Refining a helical minibinder against FliW

FliW is a flagellar assembly factor from Bacillales. The site used here was a largely nonpolar surface of loops, strands and short helices, bordered by acidic residues.

Target sequence: MNIKTKYSGDAEIKEENIINFEQGIPSFETEKEFILLPFSEEPSAFYILQSIHTAGLALVVMTPFSFFPDYTAKLSDQTIEALQIEKEEDVALFVVLTLRDTLETSTANLRGPIVINSAVQQGKQIVLNESDYHTKHNLKALEASGKKEG

Starting binder, 94 residues: SIKEKIKKLLEEMRKELKKVRKRLKKLKDKEDIRKLKKEFEEIAEEYEKRFEAMEKKIKEKKVSKADYNFFALAKLVFFENVGDLEEEIERRLQ

The two are predicted to dock like this:
């Protein structure tokens, strides 16, 4: 099937790759079908979580471990049941970015990751209430990660 | 370093878009706004070509995964800023 995307124009997608968000995503509760697209041909930490139905609705997300190597997300029993999680290896975590006009003002939401079970193509944005994570972690730390020269 | 070059390109782009946004706020006539739109599109195209040229060099040099991720983030910031300003201009023309 063909969809319109925010960043890449028209895209042909397979229906089997559509991820169902039964409760939508906070602030977009009626949007229940998304696809995860890599941002670039070269492998990177960044993906676009694109609404199937609304071309202008796309979240910039990243794998958190590349930039926050100690990141952990404890999933509640309710989340495990809702996403039908049976194997840890089927679970993918992404954090949503809020991009501003500079890298220094752009942030990652480490408190509210998106959890996807790829085995059943189900996703949910959760809240890590029992963590010290915040909704706005500064991305300036990414500048420092490549500066270790010895 | 490559990260310093990436930051410089992004900062140059940000300053140019800020000038466009400042001029947009002062304009009231739709014909003047349409002229500014064309200038904005030329600026956006120039920086898009510069980001593409930098990406080609980065791929040829086979930089670290961390450096490529930093570039990818900068490119995302660029696209978001261009998209935001484009929407703002279109709202003024409706």
């Amino acid at each position: 099937m063909n969809i319109k995307t925010k960043y890449s124009g028209d895209a042909e997608i397979k229906e089997e790759n559509i991820i169902n968000f039964e409760q939508g995503i906070p602030s977009f509760e009626t949007e229940k079908e998304f696809i995860l697209l890599p941002f670039s041909e070269e492998p990177s930490a960044f993906y676009i979580l694109q609404s199937i139905h609304t071309a202008g609705l796309a979240l910039v997300v990243m794998t958190p471990f590349s930039f926050f190597p100690d990141y952990t997300a404890k999933l509640s029993d309710q989340t495990i049941e809702a996403l039908q999680i049976e194997k840890e290896e089927d679970v993918a975590l992404f954090v949503v970015l809020t991009l501003r006009d500079t890298l220094e003002t752009s942030t990652a939401n480490l408190r509210g990751p998106i959890v996807i079970n790829s085995a059943v193509q189900q996703g949910k944005q959760i809240v890590l209430n029992e963590s010290d994570y915040h909704t706005k972690h500064n991305l300036k730390a990414l500048e420092a990660s490549g500066k270790k020269e010895g | 370093s490559i990260k310093e070059k990436i930051k410089k390109l992004l900062e140059e782009m940000r300053k140019e878009l800020k000038k466009v946004r400042k001029r947009l706020k002062k304009l009231k006539d739709k014909e003047d706004i349409r002229k500014l739109k064309k200038e904005f599109e030329e600026i956006a195209e120039e920086y898009e070509k510069r980001f593409e040229a930098m990406e080609k060099k980065i791929k040829e040099k086979k930089v670290s995964k961390a450096d490529y991720n930093f570039f990818a983030l900068a490119k995302l910031v660029f696209f978001e800023n261009v998209g935001d300003l484009e929407e703002e201009i279109e709202r003024r023309l409706q």

All structures were computer models, and the effects on binding were predicted by evaluating the modelled interfaces, not measured. The binder's third helix made most of the contacts, with its first helix alongside. The starting sequence served as the initial working design.

The first design changed K3R in the binder's first helix and was neither favored nor disfavored by the calculation. Lysine had hydrogen bonded to the backbone of target L142, and arginine also reached that of E143, while binder K7 stopped packing against E143. The extra bond brought no net gain, so K3 stayed.

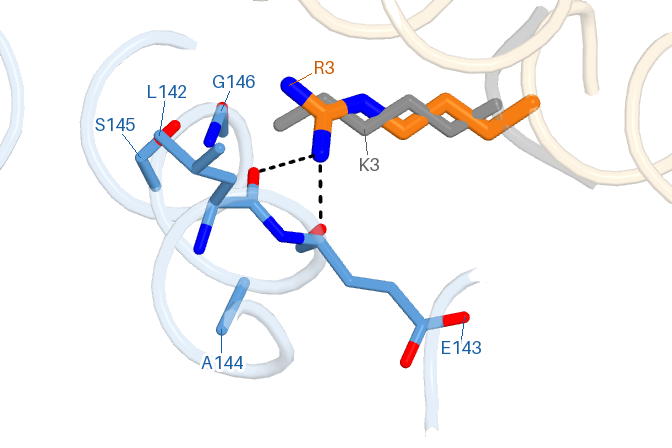
K3R near target L142 and E143, with the old side chain in gray, the new one in orange and target residues in blue. Here and below, any dashes link polar atoms that lie close in one sampled model; the description keeps to bonds found in a majority of the models.

L76F, in the third helix, was disfavored. Leucine had rested against target F39, F46 and V60. Phenylalanine added target Y7, I48 and L99 but lost F46, and binder L10, A72 and L73 each gave up a contact. The ring may have been too bulky to fit without unsettling its neighbors, and leucine was retained.

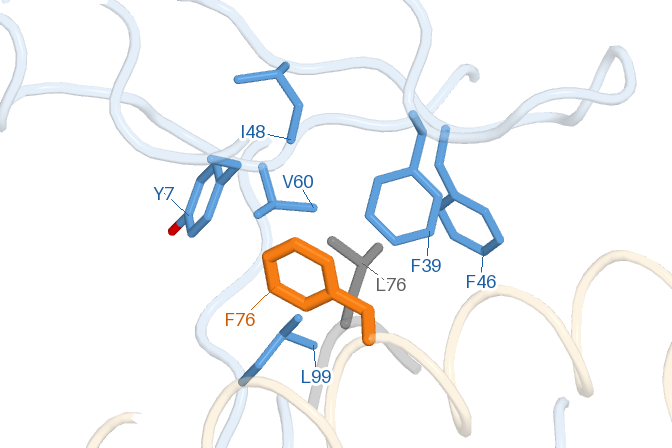
L76F among target Y7, F39, F46, I48, V60 and L99.

The calculation disfavored K59Y in the second helix. Both side chains lay against target E42, so the contacts did not explain the result. Possibly a positive charge suited this acidic edge better than a neutral ring. The working design kept K59.

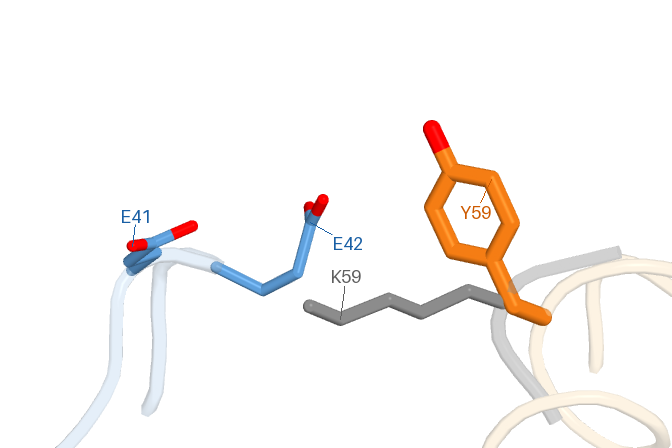
K59Y beside target E41 and E42.

R14M, in the first helix, left the prediction about level. Methionine still packed against target D101 but could not form arginine's salt bridge, while binder K7 gained one with target E104. The original bridge appeared dispensable or replaceable, and the change was not adopted.

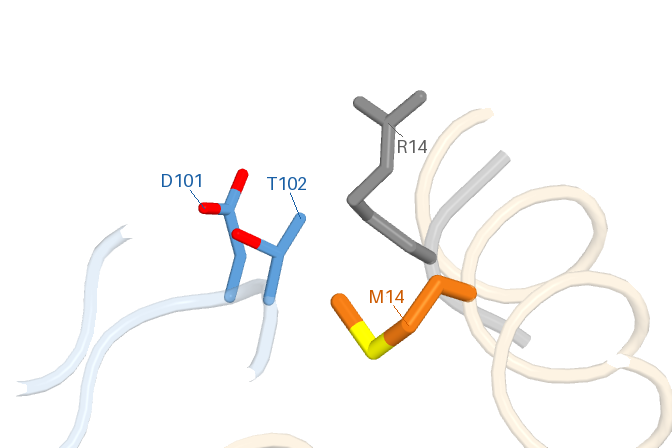
R14M next to target D101 and T102.

One turn away, L10V also made little difference to the calculation. Leucine had touched target L103, whereas the shorter valine only grazed D101. Binder V77 picked up a contact with L103, perhaps compensating. L10 remained.

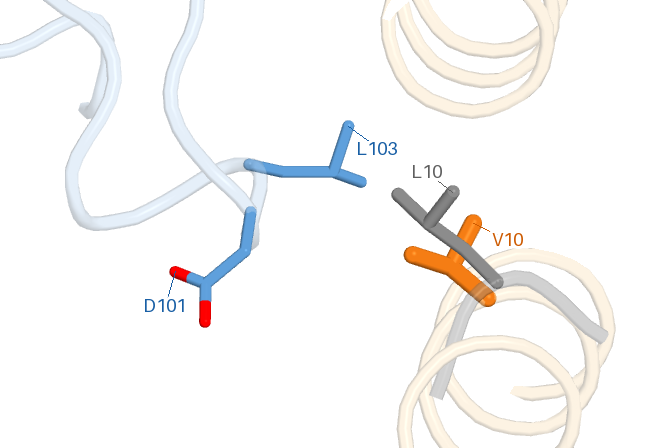
L10V with target D101 and L103.

A72L, in the third helix, was favored. Alanine had touched target F39 and F46, and leucine kept both while extending to S40. Binder V77 also met target T102, although binder Y68 lost its contact with target S44 and binder N81 its backbone bond to target R100. The larger nonpolar side chain probably filled spare room beside the aromatic rings. This became the working design.

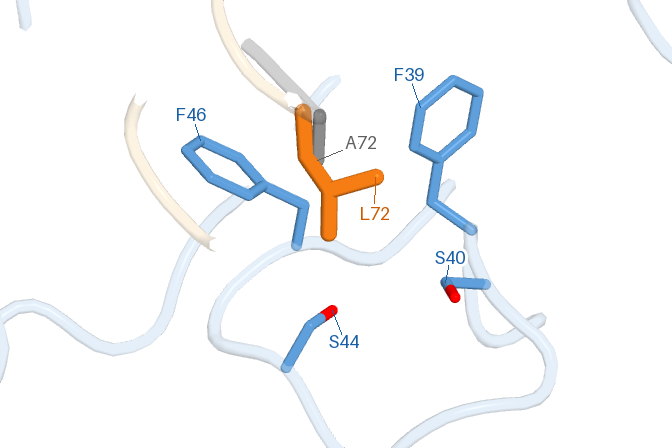
A72L against target F39, S40, S44 and F46.

At the adjacent position, L73V was disfavored by the calculation. Leucine had contacted target F46, L103, L139 and L142, but valine fell short of L139. Binder L10 and V77 lost contacts too. A shorter side chain likely left this hydrophobic pocket underfilled, and the change was discarded.

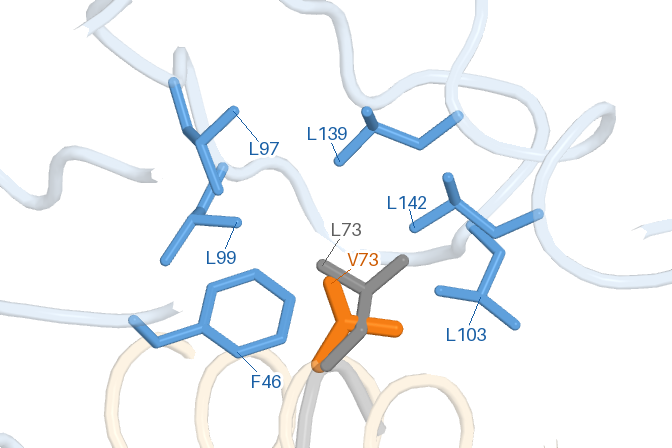
L73V amid target F46, L103, L139 and L142.

The calculation favored L73F. Phenylalanine preserved all of leucine's contacts and added target L99 and S106, while binder R14 gained a hydrogen bond to the backbone of target D101. The ordering of valine, leucine and phenylalanine suggested a pocket that rewarded nonpolar volume. The working design now carried A72L and L73F.

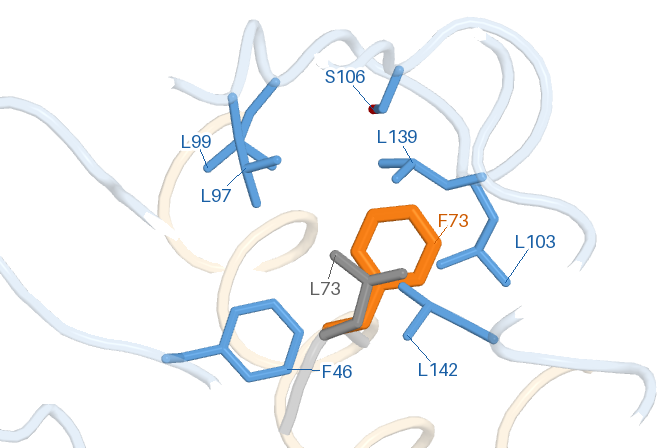
L73F surrounded by target F46, L99, L103, S106, L139 and L142.

Back in the first helix, L10G was strongly disfavored. Glycine made no lasting target contact in place of leucine's with L103, and binder R14 lost its salt bridge to target D101. Earlier designs had given up each of these interactions without penalty. A likelier cause was therefore that glycine, which is flexible and lacks a side chain, weakened the helix or its packing. Leucine was kept.

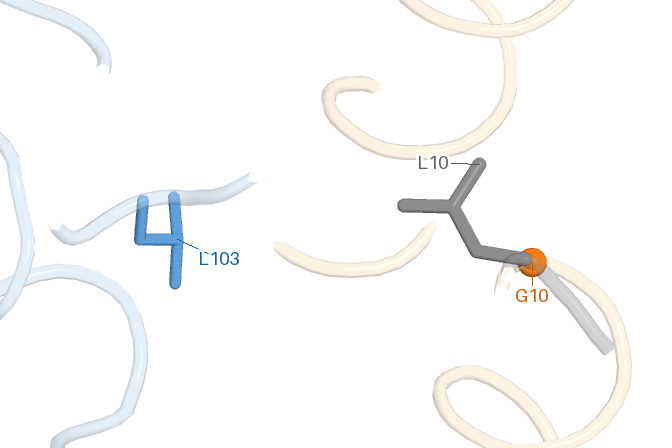
L10G opposite target L103.

The charge reversal K7E was neither favored nor disfavored. Lysine had packed against target L103 and E143 and formed a salt bridge with the latter. Glutamate paired with target K140 instead, and binder K3 took over the bridge to E143. With both charges available nearby, this edge seemed able to swap partners. K7 stayed in the working design.

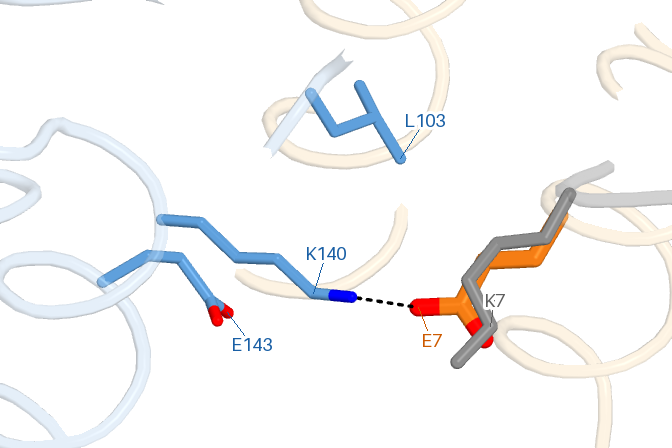
K7E near target L103, K140 and E143.

F70K, in the third helix, was heavily disfavored by the calculation. Phenylalanine had covered target L103, L142 and E143, but lysine found no stable partner. Binder K3 and K7 also lost interactions with E143. A charged side chain was probably ill suited to lie over the leucines, even with a glutamate close by, and F70 was retained.

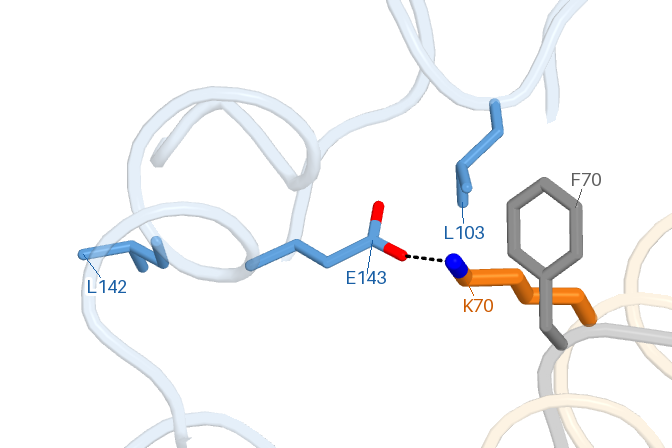
F70K facing target L103, L142 and E143.

Farther along that helix, E80H was favored. Glutamate and histidine both packed against target L99 and R100. Elsewhere, binder R14 lost its salt bridge, binder F73 lost touch with target L99, and binder D84 came close to the like charge of target D101, so the contacts offered no clear explanation. Removing a negative charge near D101 may have helped. H80 joined L72 and F73 in the working design.

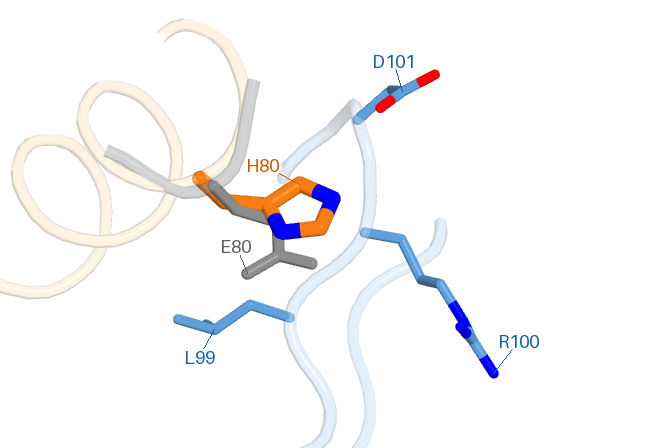
E80H alongside target L99, R100 and D101.

The calculation strongly disfavored H80V. Valine held on to target L99 but no longer reached R100. Binder L76 and V77 lost contacts, and the backbone hydrogen bond from binder N81 shifted from target D101 to R100. Being uncharged was evidently not enough here. Valine's short reach and modest helix propensity could both have contributed, and histidine stayed.

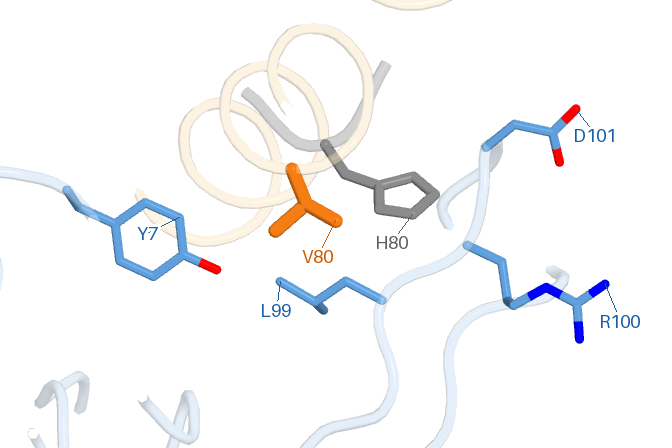
H80V with target Y7, L99, R100 and D101.

H80Y came out about even with the working design. Tyrosine matched histidine's packing on target L99 and R100 and added D101, and binder R14 regained its salt bridge. Across the variants tried, this position seemed to prefer an uncharged ring long enough to reach R100. With no clear gain, H80 was kept.

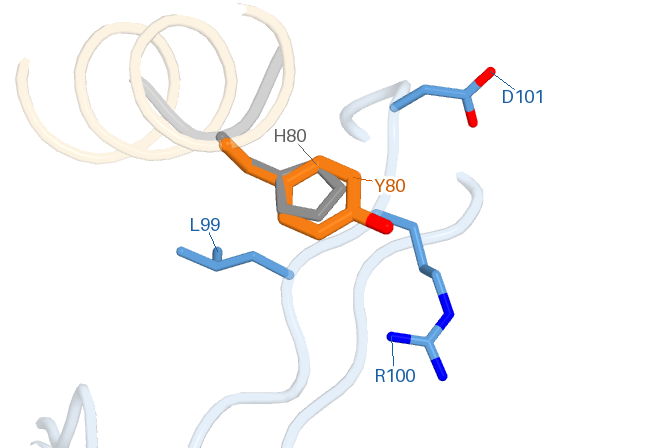
H80Y against target L99, R100 and D101.

F70L was neither favored nor disfavored by the calculation. Of phenylalanine's partners, target L103, L142 and E143, leucine kept only L142. Binder K7 regained its packing against E143, and binder H80 formed a hydrogen bond to the backbone of target L99. Set beside F70K, this suggested that nonpolar character mattered more than the ring itself. The change was not carried forward.

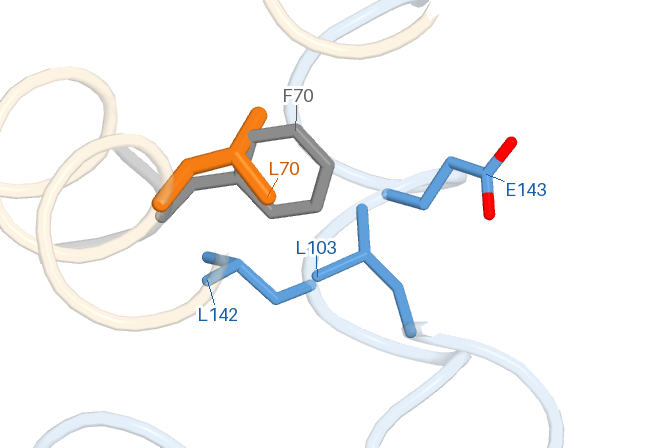
F70L beside target L103, L142 and E143.

The best design overall combined A72L, L73F and E80H. The calculation favored it over the starting binder by a wide margin, and its interface was predicted with confidence.

Final binder: SIKEKIKKLLEEMRKELKKVRKRLKKLKDKEDIRKLKKEFEEIAEEYEKRFEAMEKKIKEKKVSKADYNFFLFAKLVFFHNVGDLEEEIERRLQ

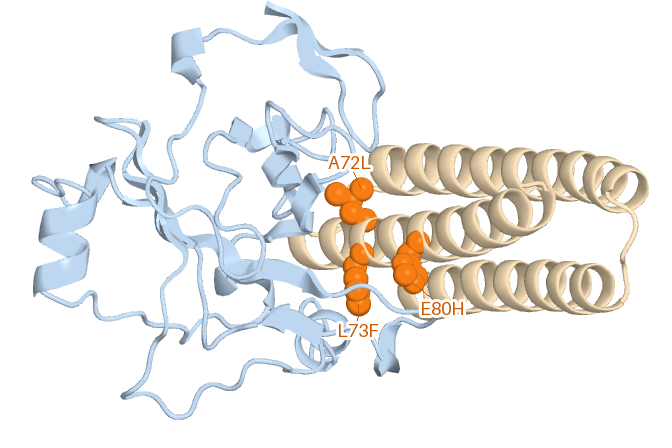
The final complex, with the target in pale blue, the binder in pale orange and the side chains that differ from the start as orange spheres.

For this target, the predictions favored a helix presenting nonpolar side chains, each sized to its place. Binder position 72 did better with leucine than alanine against target F39 and F46. Position 73 did best with phenylalanine in the pocket formed by target F46, L103, L139 and L142, whereas position 76 preferred leucine beside target F39, F46 and V60. Position 70 accepted phenylalanine or leucine over target L142, and position 80 suited histidine or tyrosine along target L99 and R100.

Around this core, the calculation preferred lysine to tyrosine at binder position 59, near target E42, and tolerated the substitutions tried at positions 3, 7 and 14. Position 10 accepted leucine or valine. The choices predicted to do harm were glycine at 10, lysine at 70, valine at 73 or 80, and phenylalanine at 76. Additional contacts alone did not guarantee a more favorable prediction.